# Designing a minibinder against carbon monoxide dehydrogenase subunit G

The starting design is a 69-residue minibinder with three helices, set against a largely helical site on carbon monoxide dehydrogenase subunit G from a Chloroflexota bacterium.

Target sequence: MTARPLATVLSSGPDSGERRGPGVRIEGEHRFSLPRTTVWELLQDPDVIRQAVPGCKTFDEVAPDTYELTAQVGIGPVRGSFKGKVAMSHQQPETRYTLHAEGSGRPGSATGDAVIQLADDGDGTHLTFDADVTIRGAIGRVGGRLLTSSARGMARQFFESIERDAKAAAQEGAAT

Starting design: GPEPDFNDPRAMIQVKIFLQEALRKMGMPEEERKALREEVHRMVKEGATPEEIKRLRDLYREVKERLQQ

In silico complex, binder last:
């Protein structure tokens, strides 16, 4: 079980098991003012995901629930273009799924796994995420605290963007 | 109020999000809502024909009309 937002430290490289060292653990949450089914379906929609990924330039589905993307990201003094691969699996509809992510760029690489869980929160939804990410290269030199805070910030941006888009769409529909 | 610009891919995504929630509340089965999501995704990614845009606009108008009853 690992804890980190997907969008912040996605980087990968093939690594033969020597990556058992300490990872960066990131846990967080987000509360949506949207029903659980609605949140679930938004999180499964590639157009919604692509619009919400910070710095996203390209985003393509290459197999069911599997995407390749490029994004321009910055973590403290480290900035760069990253190429990544993201796969959703172990879906329990409206309840939970696993996300595996790999990404790489000139600043370094990362690979990680996250568990995303949804629960009702009154009329809304309480989302929790728990990710473990292994990082190599210049990204790792920014330090654990800055990396963790940046990761949580990007996760917040991602979920807030999804909620904003959903609420804007509802307001458009109600305006007439 | 002004209608979305159905020729704008970002507006198409907003229309899709609106339709998904509205149709879910109206009881449309998930498989049909998924098919709609996939069709709009293709329109956004590959471009939409005038006929496809007209169909999306007509559906949008019909759903909005039914929500106001």

The binder's first helix lies across the target's Thr38, Leu42, Val48 and Ala169. Its second runs past Glu41 and Asp47, and its third reaches the end of the target chain. All structures and binding changes here are computed predictions, not experimental observations.

Each design changes one binder residue in the parent, the best design so far.

## 1. R10F

The binder's Arg10, in the first helix, only grazes the target's Gln51. Is R10F bad news for predicted binding?

Yes, the design fares worse. Phe10 packs against Gln51, but an aromatic ring may suit this polar edge less well than a charged, flexible side chain.

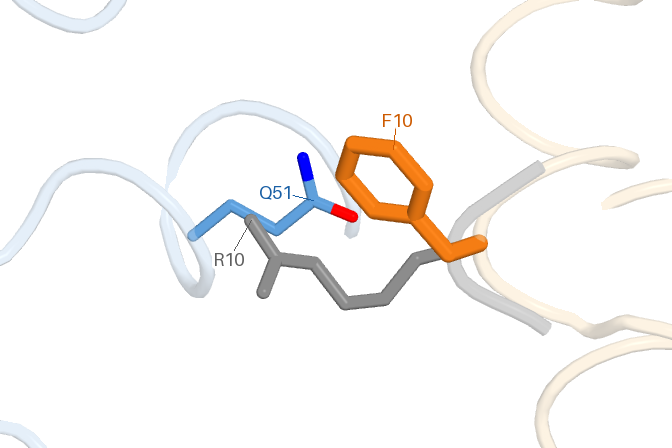
R10F beside Gln51, with the old side chain in gray, the new one in orange and target residues in blue. Each close-up shows one of several predicted models, with close polar atoms joined by dashes; some don't hold up in repeat predictions, and the text doesn't count them.

## 2. H41E

His41, in the binder's second helix, packs against the target's Pro46 and Asp47 and hydrogen bonds to Asp47. Is H41E positive, negative or neutral for predicted affinity?

Strongly negative, most likely. The design has no reliable bound structure. Glutamate probably places a negative charge against Asp47 while giving up the ring's packing and hydrogen bond.

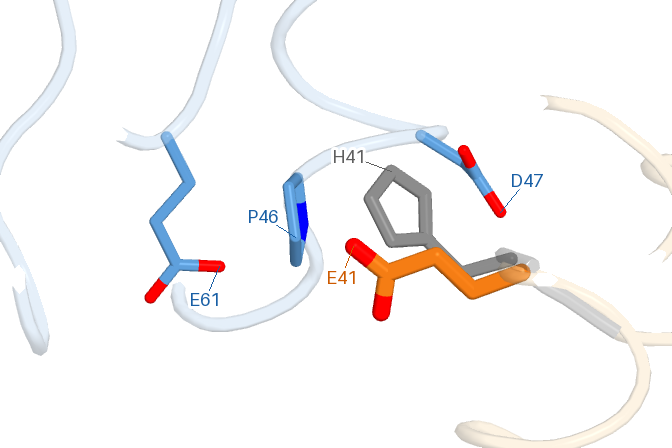
H41E with the target's Pro46, Asp47 and Glu61.

## 3. F18T

Phe18, in the binder's first helix, rests on the target's Ala169 and Gly173. Which way, if any, does F18T move predicted binding?

Sharply downward. Thr18 touches Ala169 and hydrogen bonds to its backbone, and the binder's Gln68 picks up the target's Thr176, but position 18 no longer reaches Gly173. Alanine and glycine leave an open surface that threonine seems too short and polar to cover.

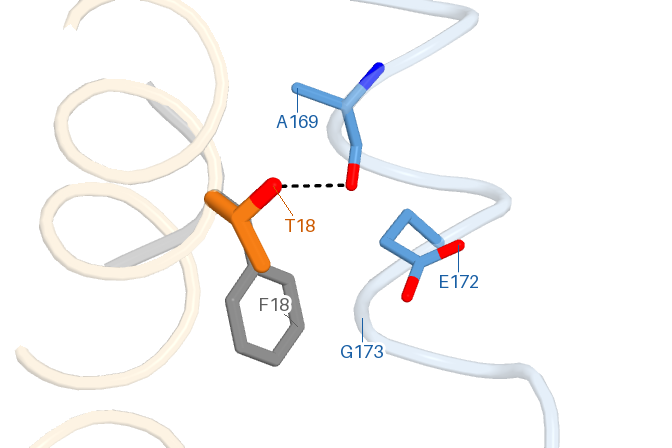
F18T with the target's Ala169, Glu172 and Gly173.

## 4. K64Y

Lys64, in the binder's third helix, lies against the target's Gly173 and Thr176. Would K64Y be expected to mature affinity?

No, predicted affinity stays about flat. Tyr64 meets the same residues, so the ring apparently does much what lysine's long chain does in this parent.

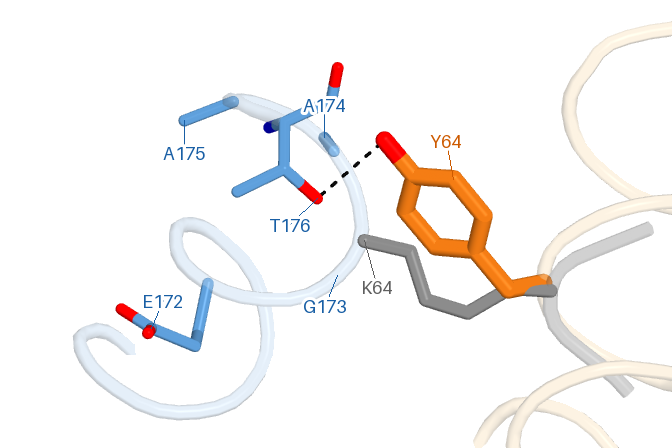
K64Y beside the target's stretch from Glu172 to Thr176.

## 5. F18M

The binder's Phe18 covers the target's Ala169 and Gly173. Does F18M spell trouble for predicted binding?

No, it is good news. Met18 keeps that packing, and the third helix gains contacts: Tyr60 hydrogen bonds to the target's Glu172, Leu67 touches Gly173, and Gln68 hydrogen bonds to the backbone of Ala175. Methionine is long and nonpolar but more pliable than phenylalanine, which may let that helix settle against the target. This design becomes the parent.

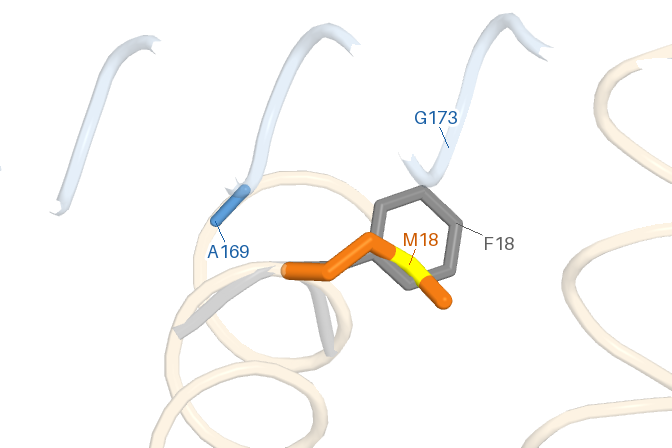
F18M with the target's Ala169 and Gly173.

## 6. K16R

Lys16, in the binder's first helix, forms salt bridges with the target's Asp45 and Asp47. How would you rate K16R for expected affinity?

Very negative, most likely. Arg16 keeps the salt bridges, but the binder's Ile17 loses the target's Ala166, and its Arg37 packs on Asp45 instead of Glu41. The broader tip of arginine may unsettle its neighbours, so the same charge does not guarantee the same fit.

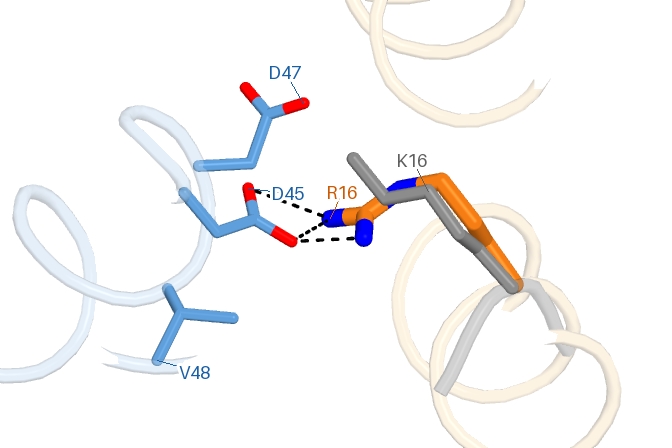
K16R with the target's Asp45, Asp47 and Val48.

## 7. E21Q

Glu21, in the binder's first helix, hydrogen bonds to the target's Thr38. In what direction, if any, does modelled binding shift with E21Q?

It holds about steady. Gln21 packs against Thr38 and hydrogen bonds to the backbone of the target's Ala166. One polar contact replaces another, suggesting that the negative charge is dispensable. The parent keeps Glu21.

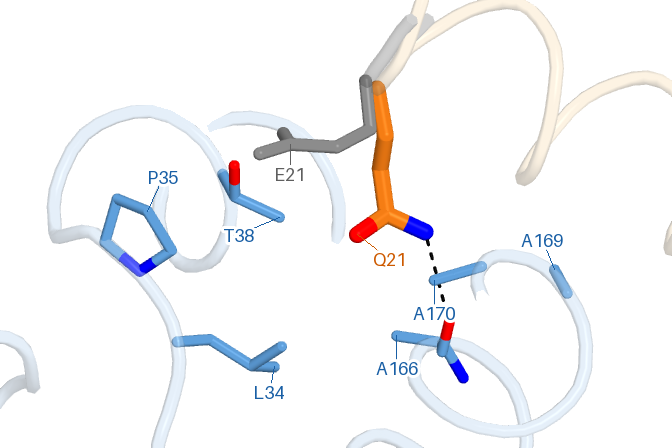
E21Q among the target's Pro35, Thr38, Ala166 and Ala169.

## 8. K16F

The binder's Lys16 pairs with the target's Asp45 and Asp47. Does K16F count as affinity-maturing in the predictions?

No, it severely erodes predicted affinity, and no dependable binding arrangement emerges. Phenylalanine cannot form salt bridges and would probably crowd the aspartates with a nonpolar ring. Alongside K16R, this suggests a need for both positive charge and a slim shape.

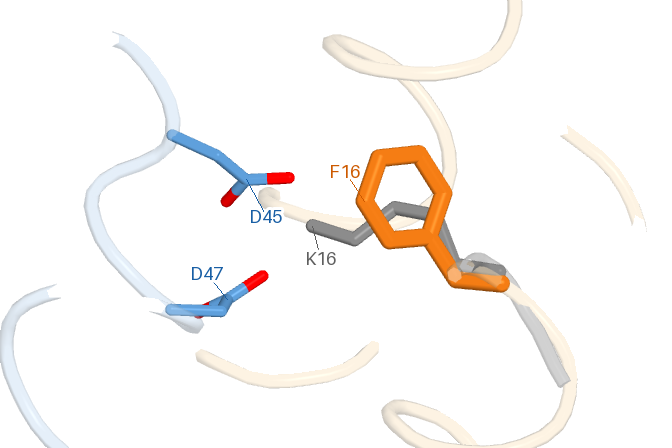
K16F laid onto the parent's pose, beside the target's Asp45 and Asp47.

## 9. R33K

Arg33, in the binder's second helix, makes a salt bridge with the target's Glu41. Should R33K be expected to hurt binding?

Yes, the prediction worsens. Lys33 still pairs with Glu41, and the binder's Gln14 gains a hydrogen bond to the backbone of Ala169, but the binder's Arg37 loses both its packing and its salt bridge with Glu41. Arg33 may hold that glutamate where Arg37 can share it.

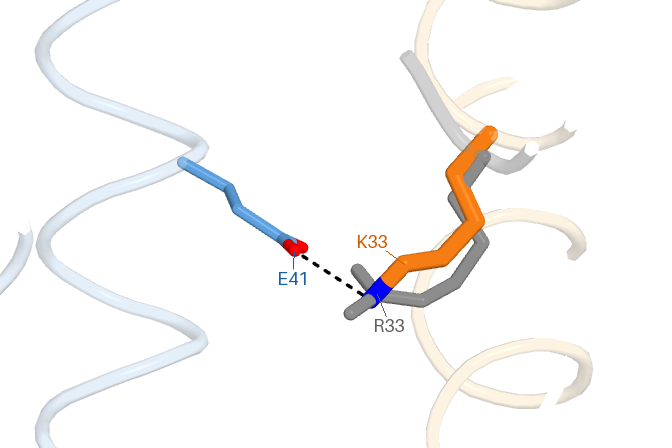
R33K beside the target's Glu41.

## 10. R33A

In the parent, Arg33 shares the target's Glu41 with Arg37. Is the predicted effect of R33A on affinity positive, negative or nil?

Heavily negative, most likely. Ala33 has no lasting contact with the target, and Arg37 again lets go of Glu41. Losing the salt bridges from both positions plausibly explains why alanine costs more than lysine.

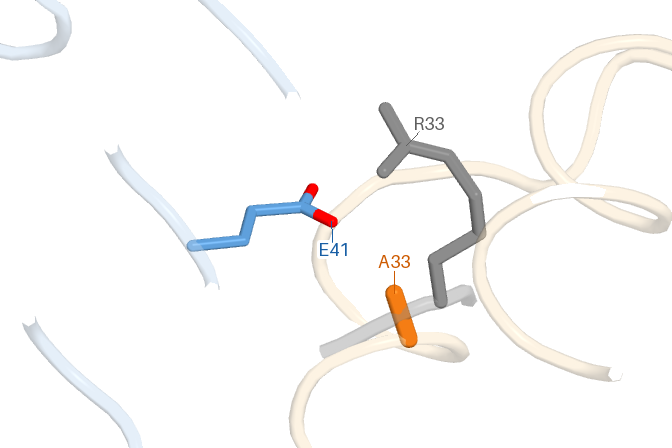
R33A beside the target's Glu41.

## 11. M18D

The binder's Met18 packs on the target's Ala169 and Gly173. Where does M18D take predicted binding?

Steeply downward. Asp18 reaches only Ala169, and the binder's Tyr60 and Lys64 lose their hydrogen bonds to the target's Glu172. Like threonine, aspartate seems too short and polar for this patch, and its charge may also be unwelcome near Glu172.

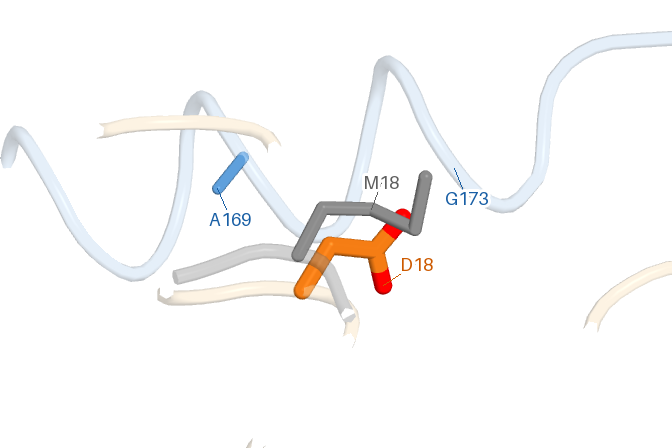
M18D with the target's Ala169 and Gly173.

## 12. I13V

Ile13, in the binder's first helix, sits against the target's Asp47 and Gln51. Is I13V predicted to mature affinity?

No, expected affinity is roughly unchanged. Val13 keeps the same partners, while the binder's Gln14 gains packing on Asp165 and its Arg37 loses packing on Glu41. Isoleucine's extra carbon appears to matter little. Ile13 stays in the parent.

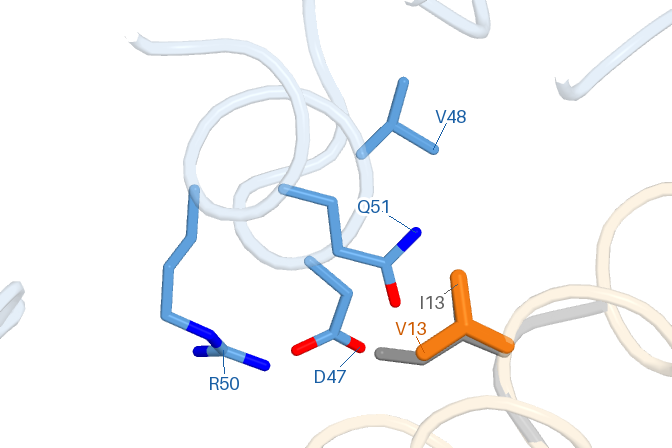
I13V with the target's Asp47, Val48, Arg50 and Gln51.

## 13. I17F

Ile17, in the binder's first helix, nestles among the target's Leu42, Val48, Ala166 and Ala169. Is I17F bad news for modelled binding?

Yes, very bad news. The design cannot be placed on the target with confidence. Both side chains are hydrophobic, so the likely problem is shape, with the rigid ring too bulky for this pocket.

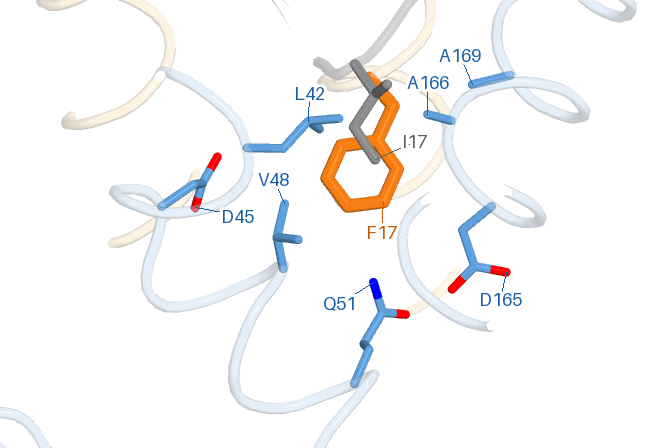
I17F among target residues including Leu42, Val48, Ala166 and Ala169.

## 14. E30F

Glu30, in the binder's second helix, sits close to the target's Glu41, which is also negatively charged. What rating does E30F earn for predicted affinity?

Positive, most likely. Phe30 packs against Glu41, and the binder's Glu21 adds packing on Thr38. The gain may come from removing the repulsion, from the ring's new contact, or from both. This design becomes the parent, carrying F18M/E30F.

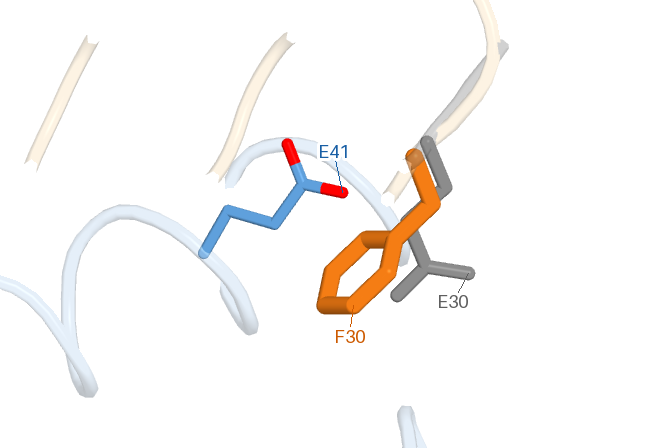
E30F beside the target's Glu41.

## 15. R33I

The binder's Arg33 still forms its salt bridge with the target's Glu41. Does predicted binding rise, fall or hold with R33I?

It falls a long way. Ile33 makes no stable contact with the target, and the binder's Arg37 stops packing on Glu41. As with alanine, the missing charge and reach are the probable cause, and added hydrophobic bulk does not replace them.

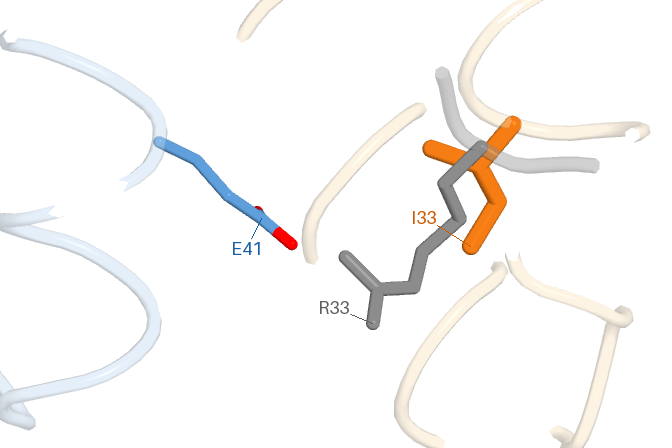
R33I beside the target's Glu41.

## 16. K64L

In this parent, Lys64 touches the target's Gly173 and hydrogen bonds to the backbone of Glu172 and Ala175. Would K64L be expected to improve affinity?

No, it erodes predicted affinity. Leu64 keeps Gly173, but its side chain cannot hydrogen bond, and the binder's Tyr60 loses hold of Glu172. The binder's Arg24 gains a hydrogen bond to Thr38, apparently not enough to compensate. Length and a polar tip may matter here: tyrosine has both and was tolerated, though in a different parent.

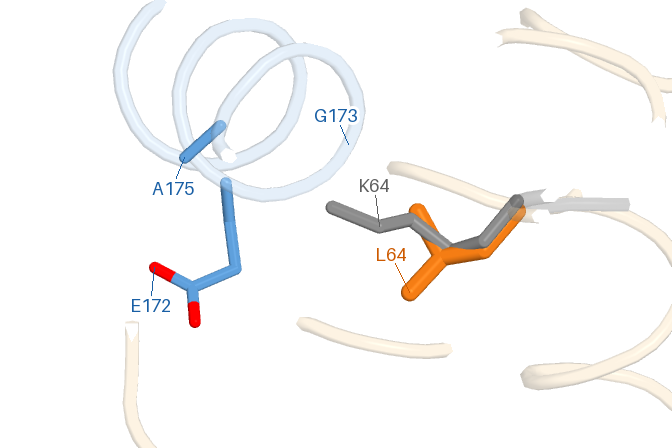
K64L with the target's Glu172, Gly173 and Ala175.

## 17. I13M

The binder's Ile13 packs against the target's Asp47 and Gln51. Is I13M a setback for predicted binding?

Yes, the design fares worse. Met13 keeps those partners and adds Asp165, the binder's Arg10 gains packing on Gln51 and a salt bridge with Asp165, and its Val44 touches Asp47. These gains do not explain the decline. Since valine is tolerated, a compact, branched side chain may simply fit better.

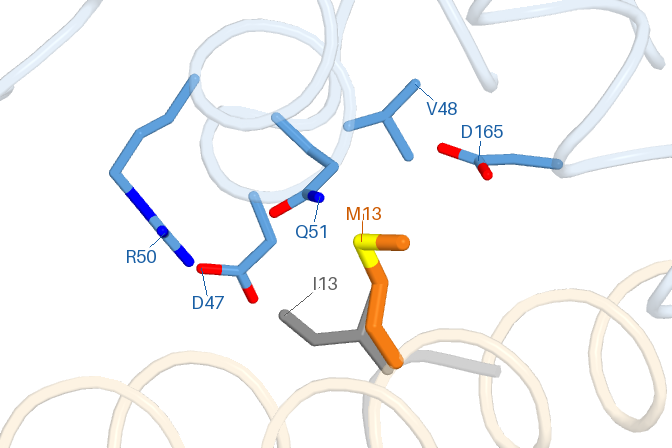
I13M with the target's Asp47, Val48, Arg50, Gln51 and Asp165.

## The best design

The best design overall is F18M/E30F, from design 14. It is predicted to bind better than the starting design, and its interface is modelled with confidence.

Final sequence: GPEPDFNDPRAMIQVKIMLQEALRKMGMPFEERKALREEVHRMVKEGATPEEIKRLRDLYREVKERLQQ

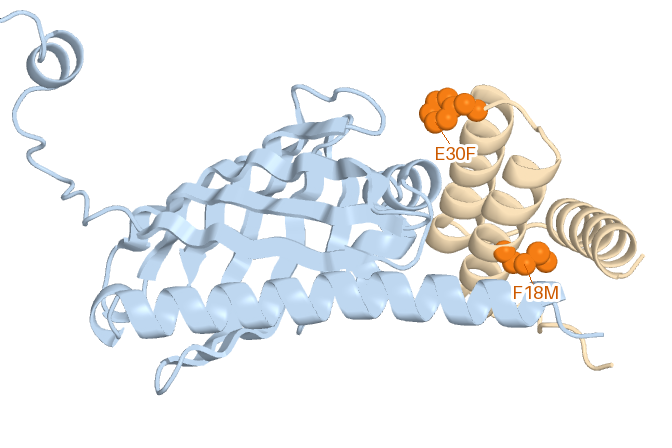
The final complex, with the target in pale blue, the binder in pale orange and the changed side chains, Met18 and Phe30, as orange spheres.

## What this target wants from a binder

The predictions favor a closely fitted hydrophobic centre on the first helix. Ile17 suits the pocket formed by the target's Leu42, Val48, Ala166 and Ala169, where phenylalanine is poorly tolerated. Position 18 calls for a long nonpolar side chain over Ala169 and Gly173, with methionine ahead of phenylalanine and both far ahead of threonine or aspartate.

Around that centre, they favor specific partners for the target's acidic residues: Lys16 for Asp45 and Asp47, His41 for Asp47, and Arg33, supported by Arg37, for Glu41. At position 30, phenylalanine is preferred to glutamate. On the third helix, Tyr60 and Lys64 supply hydrogen bonds around the target's Glu172, and leucine is a poorer choice at 64.

There is some latitude at position 13, which accepts isoleucine or valine but does less well with methionine, and at 21, which accepts glutamate or glutamine. Arginine is preferred to phenylalanine at 10. Above all, the predictions argue against negative charge beside the target's acidic residues, extra bulk in the central pocket, and swapping lysine and arginine at 16 or 33 merely because their charges match.